# Reading a nanobody interface with an ABM domain protein

The starting design is a 123-residue nanobody that lays its CDR3 loop across a helical surface and the neighbouring strands and loops of its target, an ABM domain-containing protein from Micrococcales.

Target sequence: MPQPDVTVVRVVPQPGRTEAVLAVMREVVPIIHEEDGNLLYTVNVEANGDIWFVEKWASREHADRHGRESSVIPILVERTTHLMQGPPEIHSLVPVPIGGAKGAL

Starting nanobody: QVQLQESGGGLVQAGGSLRLSCAASERTDNLLAMGWFRQAPGREREFLAQIIPKDGTKYYAESVKDRTTISRDNAKNTVYLEMNNLNADDTGIYFCAAIVFDPGSTYGYRYYWGQGTQVTVSS

Structure prediction before any mutation:
Amino acid sequence: MPQPDVTVVRVVPQPGRTEAVLAVMREVVPIIHEEDGNLLYTVNVEANGDIWFVEKWASREHADRHGRESSVIPILVERTTHLMQGPPEIHSLVPVPIGGAKGAL
Amino acid sequence: QVQLQESGGGLVQAGGSLRLSCAASERTDNLLAMGWFRQAPGREREFLAQIIPKDGTKYYAESVKDRTTISRDNAKNTVYLEMNNLNADDTGIYFCAAIVFDPGSTYGYRYYWGQGTQVTVSS
Repeated sequence: MPQPDVTVVRVVPQPGRTEAVLAVMREVVPIIHEEDGNLLYTVNVEANGDIWFVEKWASREHADRHGRESSVIPILVERTTHLMQGPPEIHSLVPVPIGGAKGAL
Repeated sequence: QVQLQESGGGLVQAGGSLRLSCAASERTDNLLAMGWFRQAPGREREFLAQIIPKDGTKYYAESVKDRTTISRDNAKNTVYLEMNNLNADDTGIYFCAAIVFDPGSTYGYRYYWGQGTQVTVSS
């Protein structure tokens, strides 16, 4: 059985541009939720305006396919990269569930 | 692997203009965007302008849009930034960036950066 993938992504918008990025994410995140193997895709805003995505995919292969094939990637490049200070910070993680449901994503 | 080289920086008088160029070492088939950023010492990297090669769409930072032009020469694989009416706040290192489709990447794209070119605006 393939292990689930947990991916955490941080993006750093240009000053004052966090809401503009969120507006794009409101359009694309529902599309991502329909992608094969997406189990979780959440959008979280830090007090300084940085945005954190916490994602869960059914396997690493599903997460890799998202990057390779998702229709949203060109949309994100065109509509958000001019709002950012640089590339996303991406961490691909293996979950280690501890203590039942409360220790699992 | 894309290598980017900026040129055209240097000392410029206030009220003057700059024209920067950025040449890629080779043509890349999966180019999604090219653009310009700048960074002054102790400040965050600031987006200036971006061009989407597929359809020529251009984006500009609001703070500079009235005096800035981005353009691209597909035959030379080169992007240009022109900025007029310079002032001291325009001093900094100017970076070219390319955003390339990368199917091996988790997020499907990768940034490549030039080494930067210094622009200094004097009175």

With each chain numbered sequentially, CDR3 reaches from the target's R68 across V77 and T81 to P87, P88 and I90. CDR1 touches target V77, CDR2 meets E78, T81 and H82, and the framework holds Q14 and Q85. However plausible they look, all structures and binding effects here are computed, not measured. Each variant changes the running best and is compared with it.

## 1. Y107L

Y107, in the nanobody's CDR3, rests against target V9 and I90. Should we worry that Y107L will spoil the predicted binding?

No, the prediction improves, and this variant becomes the running best. Leucine keeps target I90 and trades V9 for P88, while binder W113 picks up target P87. A smaller aliphatic side chain probably fits this nonpolar patch more comfortably.

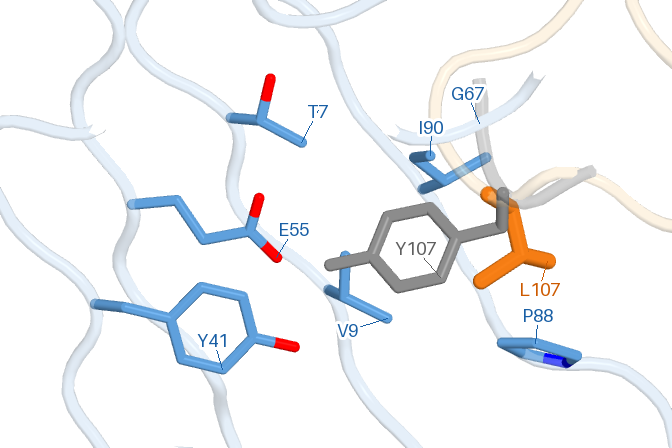
Y107L, with the old side chain in gray, the new one in orange, and target residues including V9, P88 and I90 in blue. Here and below, any dashes link polar atoms that lie close in one sampled model; the text counts only contacts that most of the models share.

## 2. Y111W

Further along CDR3, Y111 lies over the target's G86 and P87. Should we expect Y111W to leave binding intact, or change it?

The predicted change is for the better, so the tryptophan joins L107 in the running best. It keeps both neighbours and reaches target T81 and M84 too. Its broader ring probably covers this loop more fully, outweighing a few contacts lost elsewhere.

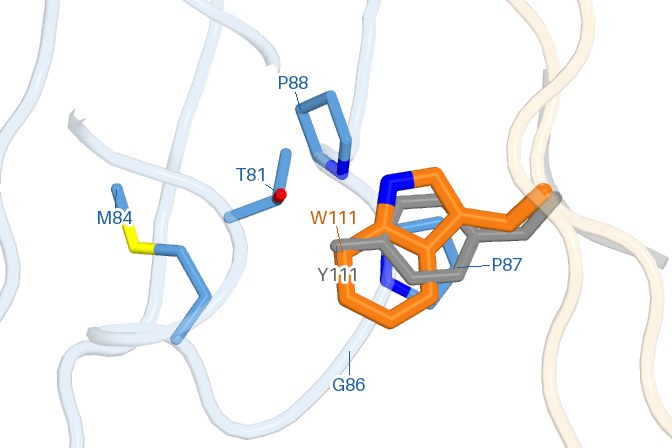
Y111W beside target T81, M84, G86 and P87.

## 3. G108Y

G108 in CDR3 only grazes target G67 and I73. With G108Y, would the modelled nanobody lose its grip?

Yes, the predicted grip loosens greatly. Tyrosine meets target D64, G67 and R68 and hydrogen-bonds to the D64 backbone, but binder F101 loses R68 and W111 loses M84. Making room for a side chain here may displace the loop.

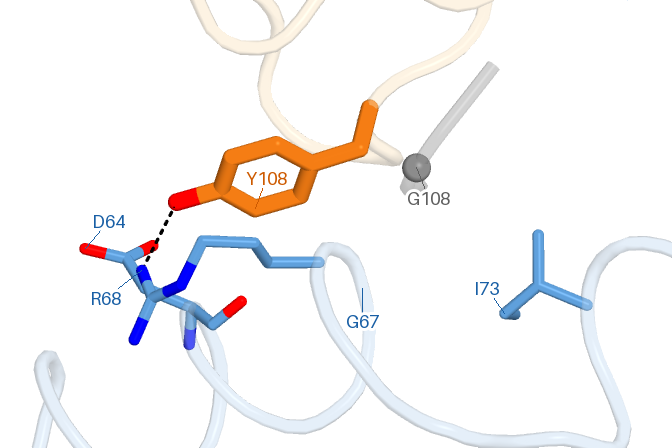
G108Y among target D64, G67, R68 and I73.

## 4. L32V

L32, in CDR1, leans on the target's V77. What would you expect L32V to do to binding, if anything?

It is predicted to weaken it. Valine still touches V77, but binder Y59 lets go of target E78, and F101 of R68. The shorter side chain may subtly change how the nanobody sits.

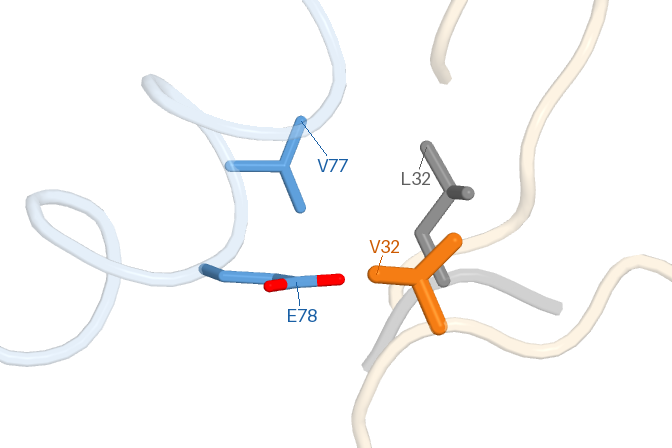
L32V near target V77 and E78.

## 5. Y59E and G108T

Y59 in CDR2 hydrogen-bonds to target E78 and lies against E78 and H82, while G108 skims G67 and I73. Is there reason to fear pairing Y59E with G108T?

Yes, binding is predicted to be far worse. The new glutamate retains only target H82, and the threonine meets D64 and G67. An acid near target E78 and a crowded position 108 are both plausible causes, but this variant cannot separate them.

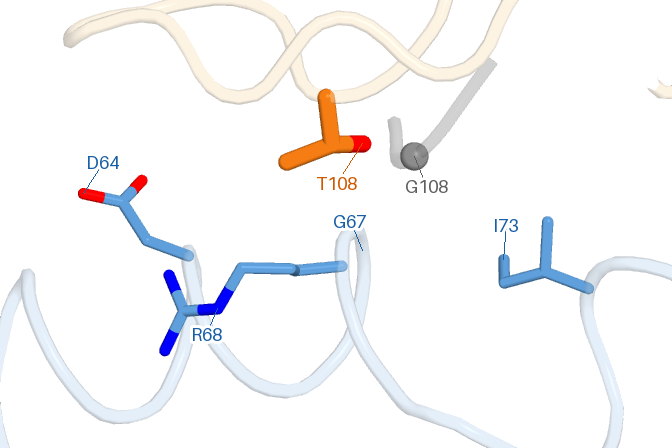
G108T with target D64, G67, R68 and I73.

## 6. T106P and W111Y

In CDR3, T106 hydrogen-bonds to target R60 and touches I90, while W111 covers T81, M84, G86 and P87. Would T106P with W111Y preserve the predicted binding, or alter it?

The pair alters it for the worse in the model. Proline keeps target I90 but loses the hydrogen bond, tyrosine gives up T81 and M84, and the framework's backbone bonds to target Q14 disappear. Undoing the earlier tryptophan substitution probably contributes, leaving proline's share uncertain.

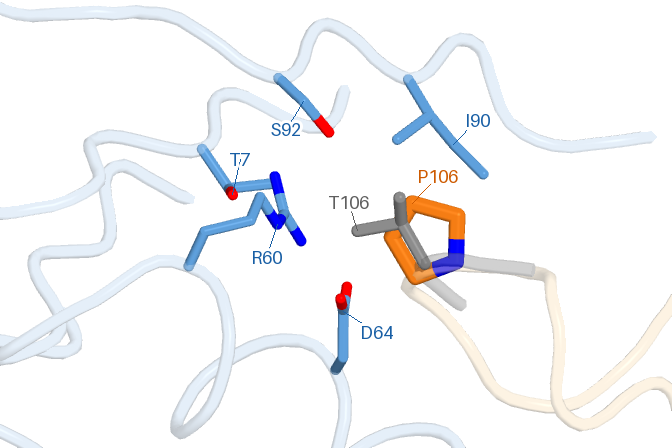
T106P near target T7, R60, D64 and I90.

## 7. I52R

I52 in CDR2 sits against the target's acidic E78. If I52R were made, would the modelled hold slacken?

Yes, it is predicted to slacken. Arginine forms a salt bridge with E78, but binder F101 and W111 lose target R68 and M84. An exposed charge pair competes with water and may not repay the loss of isoleucine's compact shape.

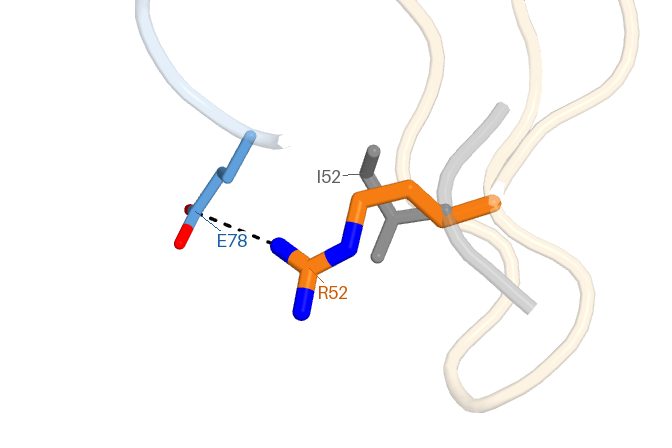
I52R next to target E78.

## 8. F101V

The ring of F101, in CDR3, lies against target R68. How might F101V affect binding?

The model expects weaker binding. Valine finds no lasting partner on the target. Losing the ring's contact with R68 may cost something, and valine's branching close to the backbone could also disturb the loop.

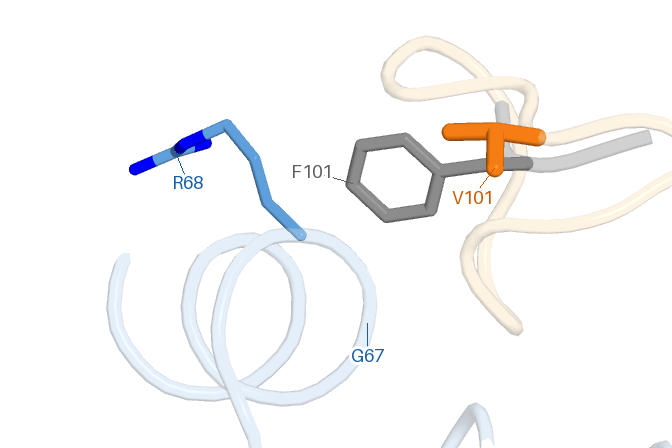
F101V near target G67 and R68.

## 9. P103L

P103 in CDR3 also touches the target's R68. Need we be concerned about P103L?

Yes, predicted binding declines. Leucine still meets R68, but binder T106 slips off target I90. Proline restricts the backbone, so it may help shape the loop in a way leucine cannot.

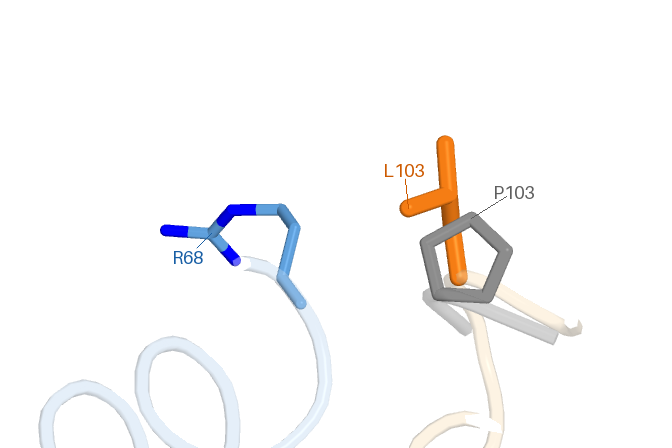
P103L against target R68.

## 10. G108L

Binder G108 makes only glancing contact with target G67 and I73. Should G108L leave the predicted binding as it is, or shift it?

It shifts the prediction sharply for the worse. Leucine merely brushes G67, while binder T106 loses target I90 and W111 loses M84. Taken with the tyrosine and threonine variants, this suggests the loop needs glycine's small size or backbone freedom.

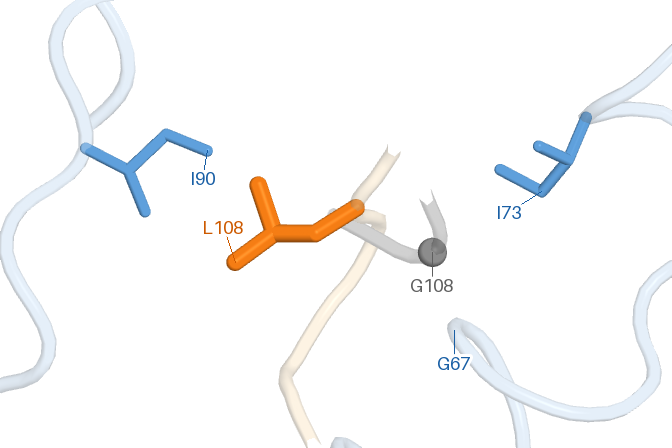
G108L near target G67, I73 and I90.

## 11. I52E and P103A

Binder I52 contacts target E78, and P103 contacts R68. Would a variant carrying I52E and P103A lose its hold in the model?

Yes, its predicted hold is much weaker. Alanine still reaches R68, but the glutamate puts a negative charge beside target E78, and binder Y59 loses that residue. Repulsion and a floppier CDR3 could each contribute.

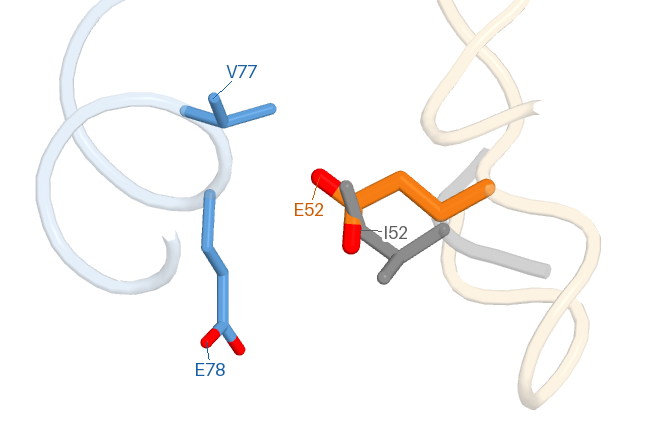
I52E beside target V77 and E78.

## 12. Y59G

Binder Y59 spans target E78 and H82, hydrogen-bonding to the former. What do you suppose Y59G does to binding?

It is predicted to weaken it severely. Glycine keeps none of these contacts. Changed alone, the position shows its importance, probably because tyrosine supplies both a broad ring and a hydrogen-bonding tip against the helix.

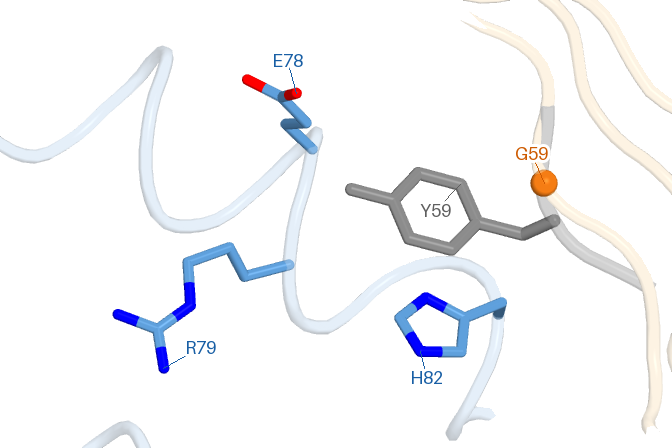
Y59G facing target E78, R79 and H82.

## 13. T106W

Binder T106 touches target I90 and hydrogen-bonds to R60. Should the prospect of T106W worry us?

Yes, the computed binding worsens. Tryptophan spreads over target T7, R60, A63 and I90, but the hydrogen bond to R60 goes, and binder F101 loses R68. A rigid, bulky ring may suit this partly polar site poorly, however much it touches.

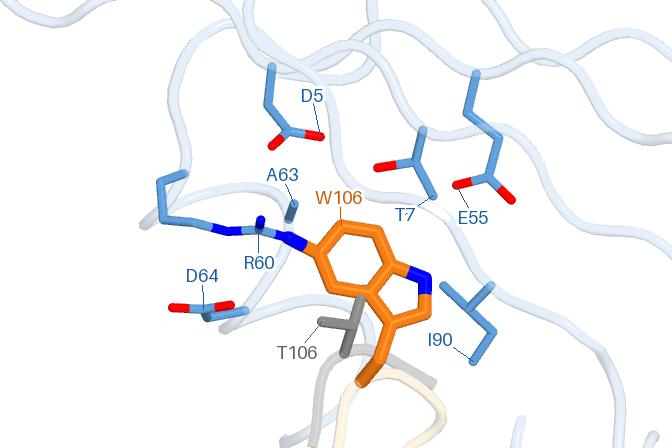
T106W among target T7, R60, A63 and I90.

## 14. Y109P

In the running best, Y109 of CDR3 rests on target V77. Do you expect binding to hold steady with Y109P, or to change?

It is predicted to become far worse. Proline touches target I73 and V77, but binder T106 and L107 lose I90 and P88, and Q50 loses its hydrogen bond to T81. Removing the aromatic ring and constraining the backbone may both unsettle the loop.

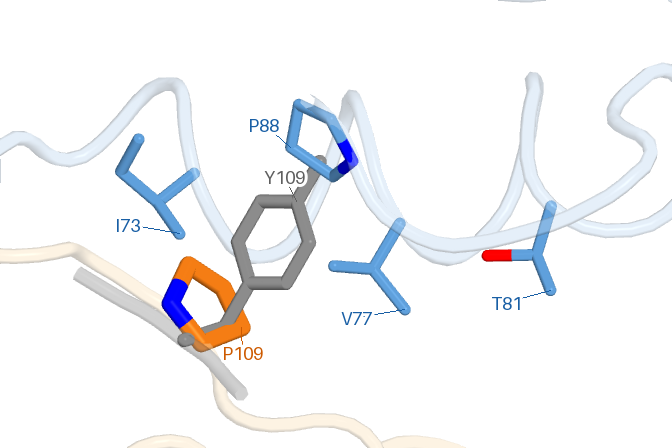
Y109P near target I73, V77, T81 and P88.

## 15. F101L and T106R

Binder F101 meets target R68, while T106 meets R60 and I90. With F101L and T106R together, would the modelled grip loosen?

No, it is predicted to tighten, and both substitutions enter the running best. Leucine leaves R68 and only brushes target I73. Arginine hydrogen-bonds to target T7 and lies along A63 and I90, while binder Y59 moves its hydrogen bond to the backbone of target E78. Arginine's flexible stem and polar tip plausibly suit this mixed surface, but neither substitution is tested alone, so the credit belongs to the pair.

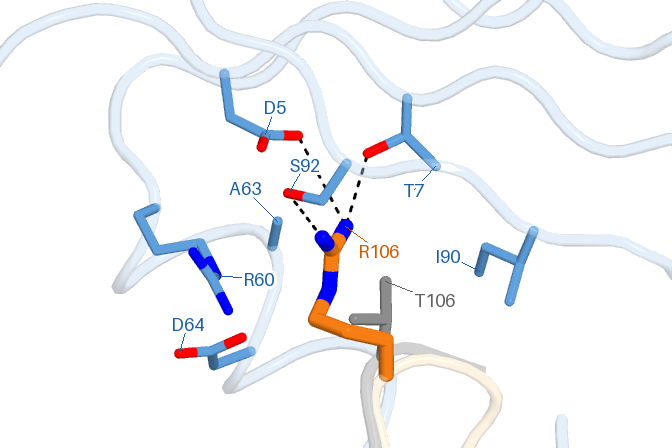
T106R among target T7, R60, A63, D64 and I90.

## 16. Q50S

Q50 in CDR2 hydrogen-bonds to target T81 and touches H82. What effect, if any, would you anticipate from Q50S?

Predicted binding stays about the same, and the running best keeps its glutamine. Serine loses the T81 bond and scarcely reaches H82, while binder W111 regains target M84. Either the bond matters little or the changes offset each other.

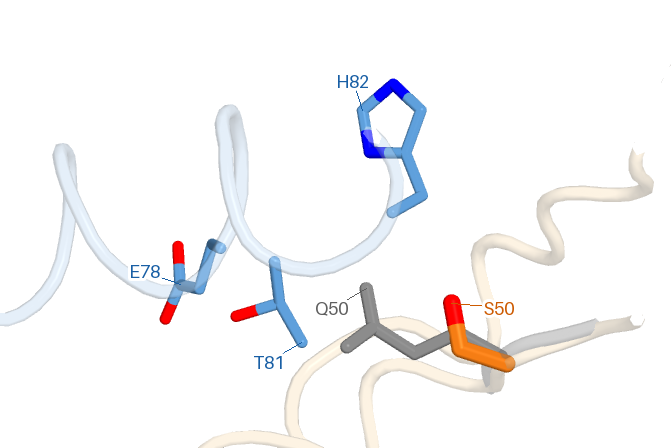
Q50S near target E78, T81 and H82.

## 17. Y109S

Binder Y109 now bridges target I73, V77 and P88. Might Y109S put the predicted binding at risk?

Yes, the prediction deteriorates greatly. Serine retains only V77, and framework residues E44 and R45 lose their bonds to target Q85 and Q14. Since proline also fares badly here, the large ring probably helps seat the whole nanobody.

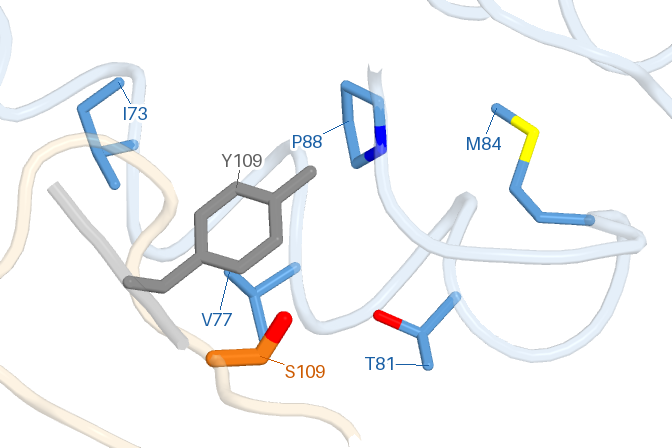
Y109S with target I73, V77, T81 and P88.

## 18. I52K

Binder I52 still lies against target E78. Would I52K leave the modelled binding intact, or move it?

It moves the prediction for the worse. Lysine forms a salt bridge with E78, but binder Y59 loses its bond to that residue's backbone. As with arginine, the charge pair seems a poor exchange for a compact nonpolar side chain.

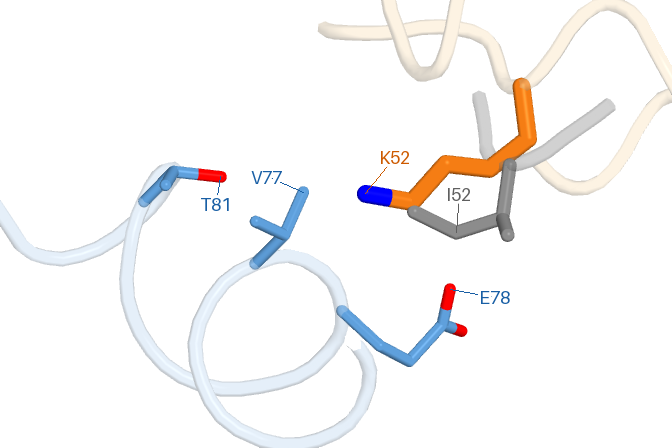
I52K beside target V77, E78 and T81.

## What this target wants

The best design overall is variant 15, carrying F101L, T106R, L107 from Y107L, and W111 from Y111W. Its predicted binding is far better than the starting design's, and its interface is modelled with confidence.

Final nanobody: QVQLQESGGGLVQAGGSLRLSCAASERTDNLLAMGWFRQAPGREREFLAQIIPKDGTKYYAESVKDRTTISRDNAKNTVYLEMNNLNADDTGIYFCAAIVLDPGSRLGYRWYWGQGTQVTVSS

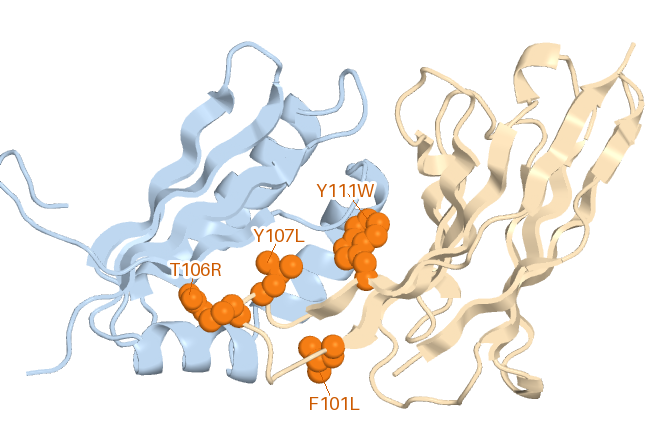
The final complex, with the target in pale blue, the binder in pale orange, and side chains that differ from the start as orange spheres.

The predictions favor a CDR3 fitted closely to the target's nonpolar surface: leucine at 107 against P88 and I90, tyrosine at 109 across I73, V77 and P88, and tryptophan at 111 over T81, G86 and P87. They favor keeping glycine at 108 and proline at 103, probably for the loop's shape. Arginine at 106, reaching target T7, is favored together with leucine at 101.

Along the target's helix, they favor leucine at binder position 32 against V77, isoleucine at 52 against E78, and tyrosine at 59 against E78 and H82. Position 50 tolerates serine. The framework contacts with target Q14 and Q85 persist in the final design, though no substitution tests them directly.

The predictions argue against adding a side chain at 108, removing the rings at 59 or 109, or placing a charge at 52, even though binder K54 pairs with target E78 in the final model. A new salt bridge or a wider footprint can leave a variant worse off, so judge each substitution by what happens across the whole interface.